A nanobody against a DUF1844 protein, mutation by mutation

The target was a DUF1844 domain-containing protein from Acidobacteriota. Its site was a mostly helical surface with an adjoining loop, mixing hydrophobic and charged side chains.

Target sequence: MFDRQQAESAGPTPASTATSESPSNSASRAGSAEAPTFIGFVAGLVHSAATYLGLAPNPASGKTEVDLKAAQQMIEILSMLERKTKGNLTPEEERFLQNSLTDLRLTYVRVATSQR

Starting nanobody: QVQLVESGGGSVQAGGSLRLSCAASGSTFALRVMGWFRQAPGKEREGVAALNTRDGSTYYANSVKGRFTVSLDNAKNTVYLQMNSLKPEDTALYYCAASFLSLSPEDFRDYVDYWGQGTQVTVSA

Predicted starting complex, target first:
């Protein structure tokens, strides 16, 4: 039996609650619970996609910018997660992932047509 | 990018009423949850009420249930907080908040994407 310690990784990042100091940090928002959750992980990915769609400032630059290639890649990652987790999600988790993908795809089209 | 601007704060005697407004501008089509937080002096910011824009479901903190009502005017992109039967302990800076995440309103407190600057509510005995 290989050990299951996460000793090589530090514990969850503390102070990841939604505060004014780090509202744009997807990882902070995803890590607000002591243990990771599927919804928290997906929320971080959705936040990244939304950032690339110009809905939030990029945490590295502090600027609100559009990167359609990066947004598309994030949406494809979420789509892959939907396929890989099919049949293995709670109803709440499944609804969150499905609604998030629907919203991101519609936003992508809206942003892409306004950038052309 | 979304901007939230609160209004409607002020001073009122206990038992009175106030209605807060929060006008959203920018990419408002992307907002999925909107709501209100408050922060009293020396206390942590706490969730007060939230509304899911997709299905209209709501959440209220236990301390305000039956007294406060959150509502949305989609045509104006404005969320309201009707505050009735106000108590001195309701005194706080009230913040509008919003998220583009498709979450239940109960989970909103952990996943805010946009904050307003706040509007002061003061309830005197």
């Amino acid at each position: 039996m290989f050990d299951r310690q996460q000793a090589e990784s530090a514990g969850p990042t503390p102070a990841s609650t939604a505060t004014s100091e780090s509202p744009s940090n997807s990882a902070s928002r995803a890590g607000s619970a002591e243990a990771p959750t599927f919804i928290g992980f997906v929320a971080g990915l959705v936040h990244s996609a939304a950032t690339y769609l110009g809905l939030a400032p990029n945490p590295a630059s502090g600027k609100t910018e559009v990167d359609l290639k990066a947004a598309q890649q994030m949406i494809e990652i979420l789509s892959m997660l939907e396929r890989k987790t099919k049949g293995n999600l709670t109803p709440e988790e499944e609804r969150f992932l499905q609604n998030s993908l629907t919203d991101l795809r519609l936003t992508y089209v809206r942003v892409a047509t306004s950038q052309r | 990018q979304v901007q939230l601007v609160e209004s409607g704060g002020g001073s009122v005697q206990a038992g009175g009423s106030l209605r807060l407004s929060c006008a959203a501008s920018g990419s408002t089509f992307a907002l999925r949850v909107m709501g209100w937080f408050r922060q009293a002096p020396g206390k942590e910011r706490e969730g007060v009420a939230a509304l899911n824009t997709r299905d209209g479901s709501t959440y209220y903190a236990n301390s305000v249930k039956g007294r406060f009502t959150v509502s949305l005017d989609n045509a104006k992109n404005t969320v309201y907080l009707q505050m009735n039967s106000l108590k001195p302990e309701d005194t706080a800076l009230y913040y509008c908040a919003a998220s583009f995440l498709s979450l239940s309103p109960e989970d909103f407190r952990d996943y805010v994407d946009y904050w307003g600057q706040g509007t002061q509510v003061t309830v005197s005995a």

All structures and outcomes here came from computation, not from experiment. Numbering is sequential along each chain rather than by an antibody scheme.

At the start, the binder's CDR3 lay across target Ala43, Val46, His47, Ala50 and Phe96. Binder Arg32 and Arg54 paired with target Asp103, and binder Phe29 rested on target Thr107 and Arg110. Each candidate was made by mutating the reference, the best nanobody so far, and compared with it.

The first candidate changed arginine 54 to glycine in CDR2, with serine 102 to glycine and aspartate 110 to lysine in CDR3. Together they seemed to hurt predicted binding. Position 54 lost its salt bridge to target Asp103, and binder Leu101 left target Phe96 as the pose shifted. Either loss could have contributed.

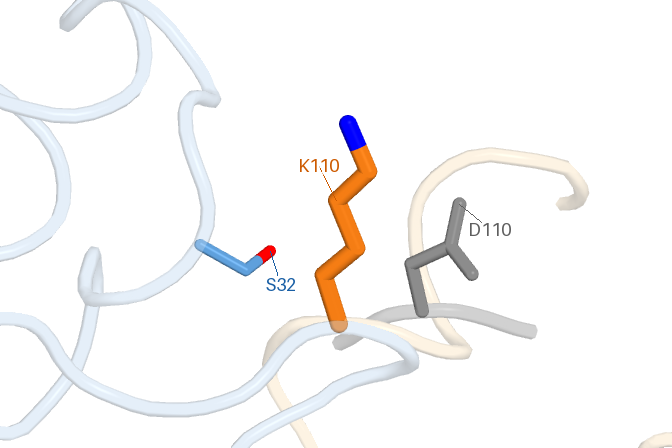
Aspartate 110 to lysine is shown with target Ser32, the old side chain gray, the new one orange and the target blue. These views use one predicted model apiece and draw its polar contacts as dashes; the text counts only contacts that most of the models share.

Next came phenylalanine 29 to leucine in CDR1, with serine 102 to glycine and tyrosine 111 to phenylalanine in CDR3. This variant was predicted to bind worse than the reference. It could not be placed reliably, so what became of the original aromatic contacts with target Thr107, Arg110 and Ala43 was unknown.

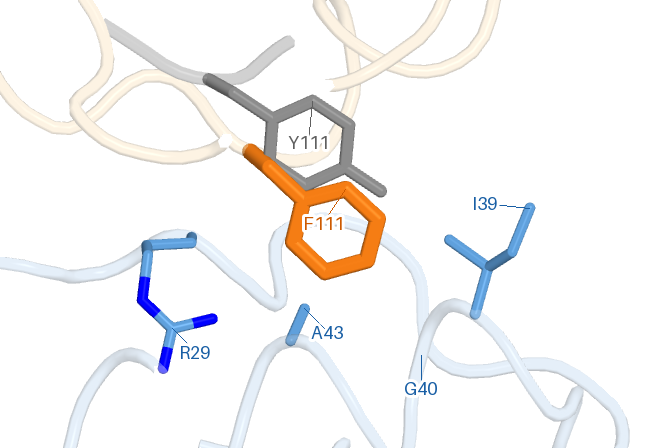
Tyrosine 111 to phenylalanine is shown with target Ile39, Gly40 and Ala43.

Arginine 54 to lysine, with arginine 109 to serine in CDR3, was in a word neutral in the prediction, and the reference stayed. The lysine only grazed target Asp103, and position 109 had little contact to lose. Perhaps a nearby positive charge sufficed without a steady salt bridge.

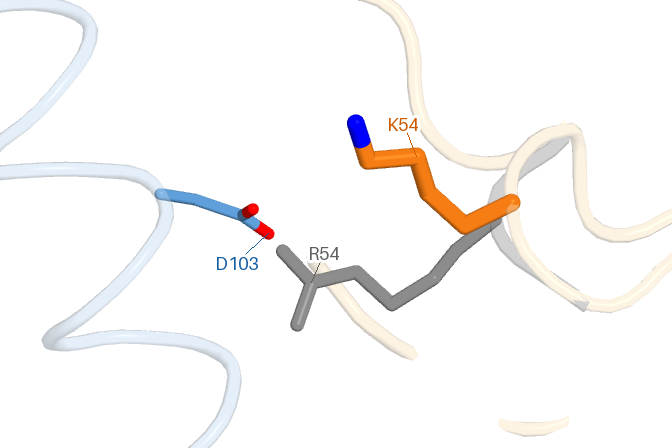
Arginine 54 to lysine is shown with target Asp103, the old binder superposed on the new pose.

With arginine 54 to tyrosine alone, computed affinity declined. The ring merely brushed target Asn99 and Asp103, where arginine had packed and formed a salt bridge. This suggested that the acidic patch preferred a cation to neutral bulk.

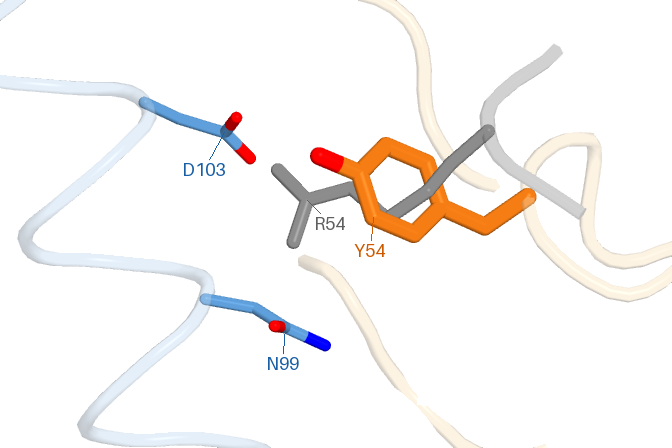
Arginine 54 to tyrosine is shown with target Asn99 and Asp103.

Asparagine 52 to serine in CDR2 and aspartate 107 to tyrosine in CDR3 appeared to help modelled binding, and both entered the reference. Position 52 made no lasting contact either way. The aspartate had sat near target Glu92, whereas tyrosine packed against it, and binder Leu103 gained target Ile39. Replacing repulsion with packing was the likely benefit, though the mutations were not separated.

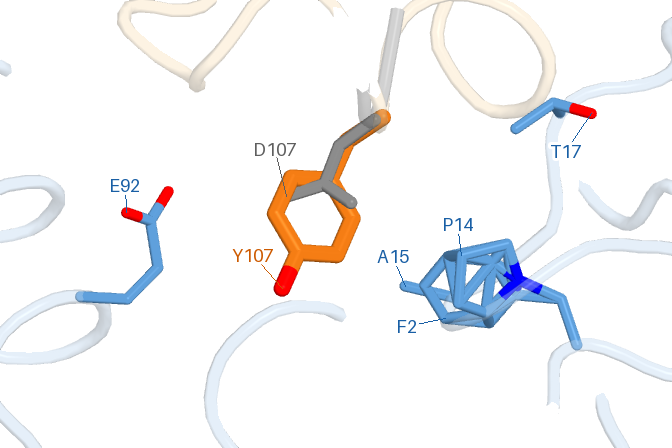
Aspartate 107 to tyrosine is shown with target Phe2, Pro14 and Glu92.

A candidate carrying phenylalanine 29 to serine and arginine 54 to glycine was expected to bind less well than this reference. Serine gave up the ring's packing on target Thr107 and Arg110, while glycine lost target Asn99 and Asp103. Both removed contacts along the same helical stretch.

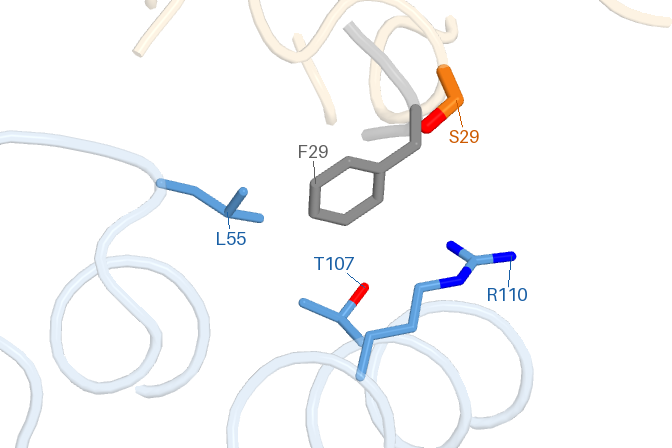
Phenylalanine 29 to serine is shown with target Leu55, Thr107 and Arg110.

For phenylalanine 100 to tryptophan, leucine 103 to phenylalanine and tyrosine 107 to arginine, all in CDR3, the computed verdict was simply worse. Tryptophan added target Ala56, and arginine reached target Ile39 and formed a salt bridge with Glu92, while binder position 103 lost Ile39. These apparently favorable trades did not explain the decline.

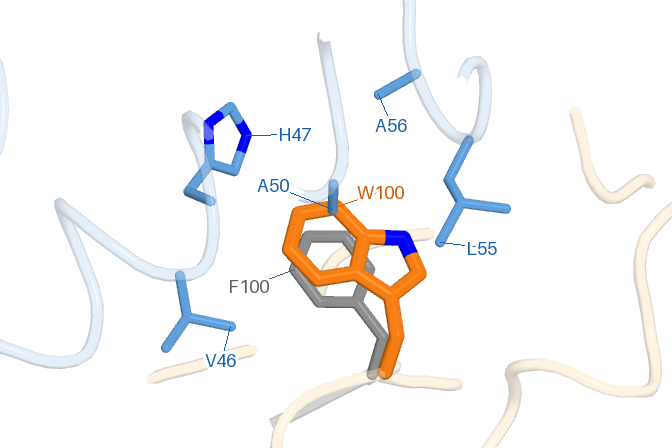
Phenylalanine 100 to tryptophan is shown with target His47, Ala50, Leu55 and Ala56.

Alanine 30 to tyrosine in CDR1, with arginine 109 to tyrosine, lowered predicted affinity. The rings picked up target Thr107 and Arg4 respectively, but binder Phe29 lost target Thr107 and binder Leu103 lost target Ile39. The added bulk may have displaced better packing.

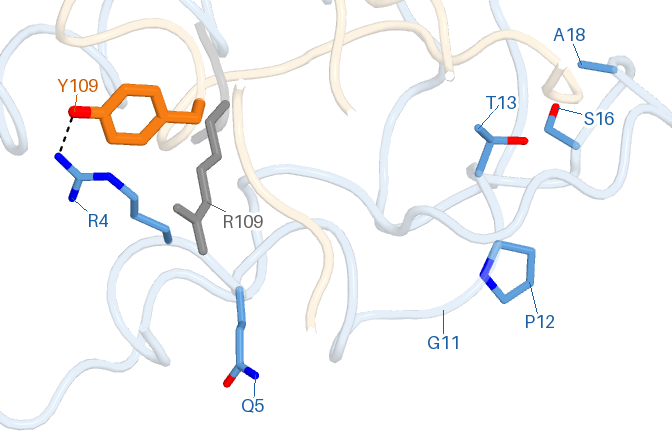
Arginine 109 to tyrosine is shown with target Arg4 and Gln5.

Serine 102 to glycine, arginine 109 to leucine and aspartate 110 to lysine together seemed not to matter for predicted binding, and were not kept. Glycine lost the serine's packing on target Asn99 and hydrogen bond to Asp103, while lysine formed a salt bridge with target Glu34. Loss and gain may have cancelled.

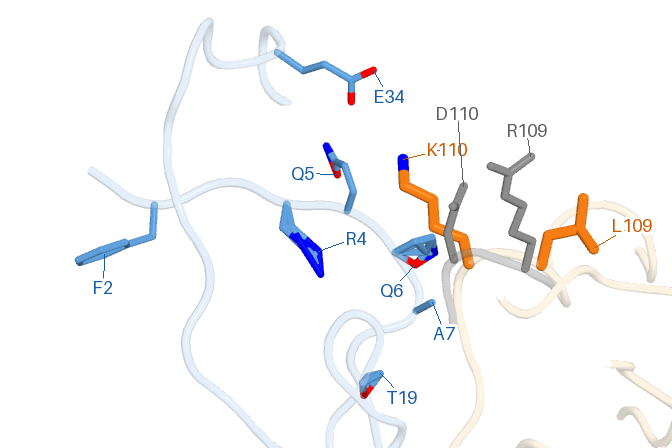
Aspartate 110 to lysine and arginine 109 to leucine are shown with target Arg4, Gln5 and Glu34.

Serine 102 to proline, on its own, was predicted to bind better and became the reference. Proline surrendered the hydrogen bond to target Asp103 but lay against target Phe96, Asn99 and Ser100. The binder's Gln1 also regained a backbone hydrogen bond to target Gly54 that the starting design had made. The ring probably supplied useful nonpolar surface and may have stiffened CDR3.

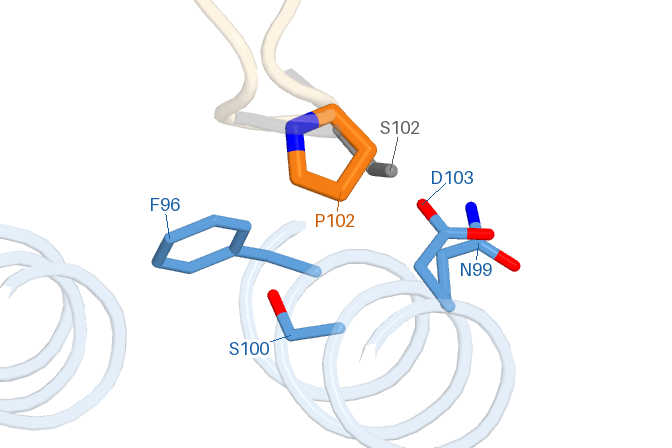
Serine 102 to proline is shown with target Phe96, Asn99, Ser100 and Asp103.

I would sum up the prediction for phenylalanine 100 to proline, leucine 103 to lysine and tyrosine 111 to phenylalanine as far worse. No dependable pose emerged. Proline might have distorted the loop over target His47, and lysine brought a charge where leucine had met the target's hydrophobic Ile39 and Phe96.

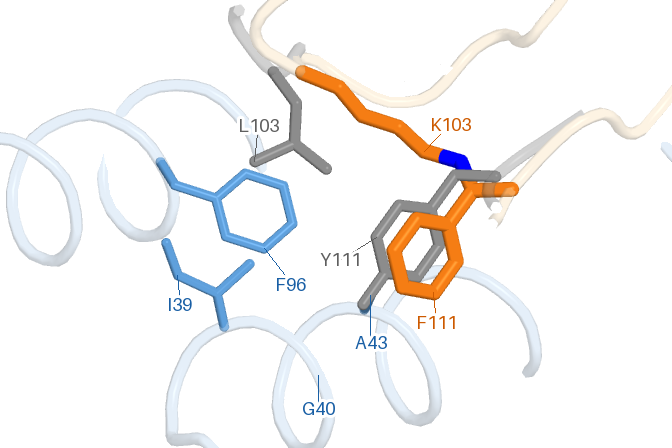
Tyrosine 111 to phenylalanine and leucine 103 to lysine are shown with target Ile39, Gly40, Ala43 and Phe96.

With valine 33 to isoleucine in CDR1 and phenylalanine 100 to isoleucine, modelled affinity fell below the reference. Position 33 had no persistent contact before or after. Binder Ile100 kept target His47 but lost Ala50 and Leu55, and binder Gln1 lost its backbone hydrogen bond, suggesting a looser hold on the target loop.

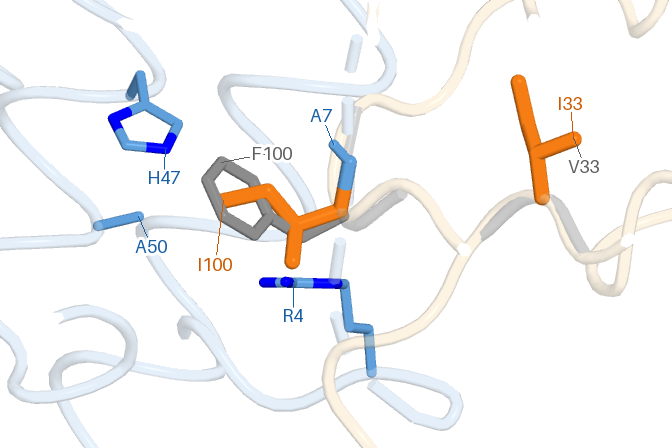
Phenylalanine 100 to isoleucine and valine 33 to isoleucine are shown with target His47 and Ala50, the old binder superposed on the new pose.

Phenylalanine 100 to isoleucine was then combined with serine 104 to glycine and aspartate 113 to leucine, all in CDR3. The set seemed to help predicted binding and was carried forward. Isoleucine again packed only on target His47, which binder Leu101 now also reached. Leucine 113 exchanged the aspartate's hydrogen bond to that histidine for packing on target Ala56, and position 104 lost a glancing contact with target Glu92. Given the previous candidate, the accompanying mutations probably mattered, but neither was tested alone.

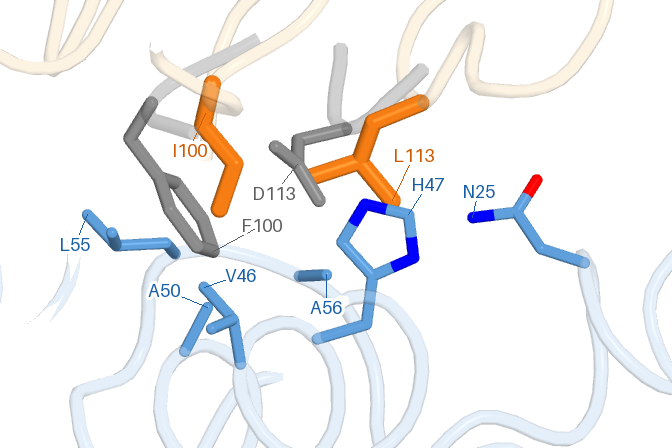
Phenylalanine 100 to isoleucine and aspartate 113 to leucine are shown with target His47, Ala50 and Ala56.

Serine 27 to tryptophan in CDR1 gave weaker binding than the reference, according to the prediction. Where serine had skimmed target Leu55, the indole covered target Leu55, Arg110 and Val111. However, the pose moved, taking binder Gln1 off target Pro57 and binder Tyr111 off target Ile39 and Gly40. The local gain apparently cost more elsewhere.

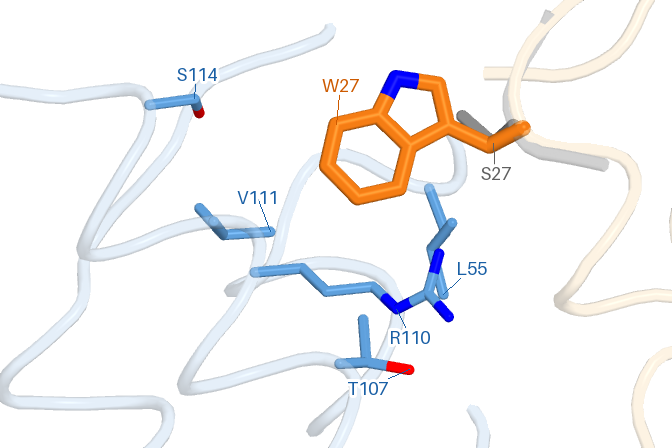
Serine 27 to tryptophan is shown with target Leu55, Arg110 and Val111.

Isoleucine 100 to proline, aspartate 110 to lysine and valine 112 to proline were, in short, far worse in the calculation. Of these CDR3 positions, only 100 had held a steady contact, with target His47. The new pose was too uncertain to read, though the prolines may have forced an unsuitable backbone shape.

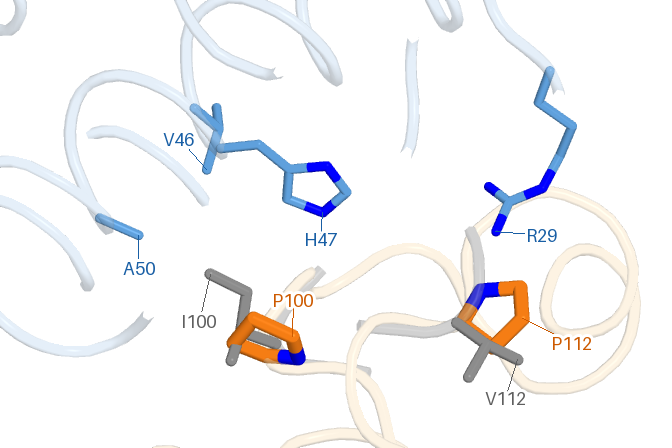
Isoleucine 100 to proline and valine 112 to proline are shown with target Val46, His47 and Ala50.

Aspartate 110 to asparagine, tyrosine 111 to glutamine and tyrosine 114 to valine, again in CDR3, brought a large decline in expected affinity. Glutamine lost the ring's packing on target Ile39, Gly40 and Ala43, and valine lost the hydrogen bond to the backbone of target Leu55. Position 110 still had no regular partner. New contacts from binder Val2 and Leu113 evidently did not compensate.

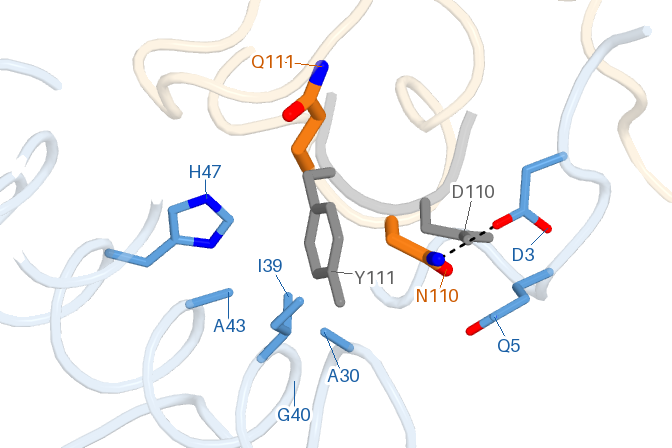
Tyrosine 111 to glutamine and aspartate 110 to asparagine are shown with target Ile39, Gly40, Ala43 and His47.

The best design overall carried Ser52, Ile100, Pro102, Gly104, Tyr107 and Leu113. It was predicted to bind far better than the start, with a confidently modelled interface.

Final nanobody: QVQLVESGGGSVQAGGSLRLSCAASGSTFALRVMGWFRQAPGKEREGVAALSTRDGSTYYANSVKGRFTVSLDNAKNTVYLQMNSLKPEDTALYYCAASILPLGPEYFRDYVLYWGQGTQVTVSA

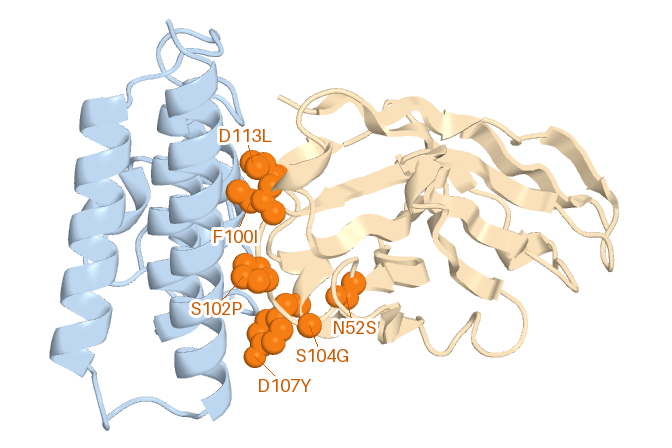
The final complex is shown with the target pale blue, the binder pale orange and the mutated side chains as orange spheres.

For this target, the predictions favored a largely nonpolar CDR3 face. Binder Ile100 and Leu101 met target His47, binder Leu101, Pro102 and Leu103 gathered around target Phe96, and binder Leu113 rested on target Ala56. Proline at 102 was the only gain traced to a single mutation. Tyrosines suited binder position 107 beside target Glu92, 111 over target Gly40 and Ala43, and 114 at the backbone of target Leu55.

Outside CDR3, the predictions favored keeping the binder's aromatic Phe29 and positive charge near target Asp103. Binder Arg32, never mutated, supplied the final salt bridge, and position 54 fared best as arginine or lysine, although it was not among the final steady contacts. The predictions disfavored an acid facing target Glu92 and added bulk that displaced existing packing. Proline at binder position 100 or 112, lysine at 103 and removal of the rings at 111 and 114 also looked worth avoiding, though each was seen only in combination.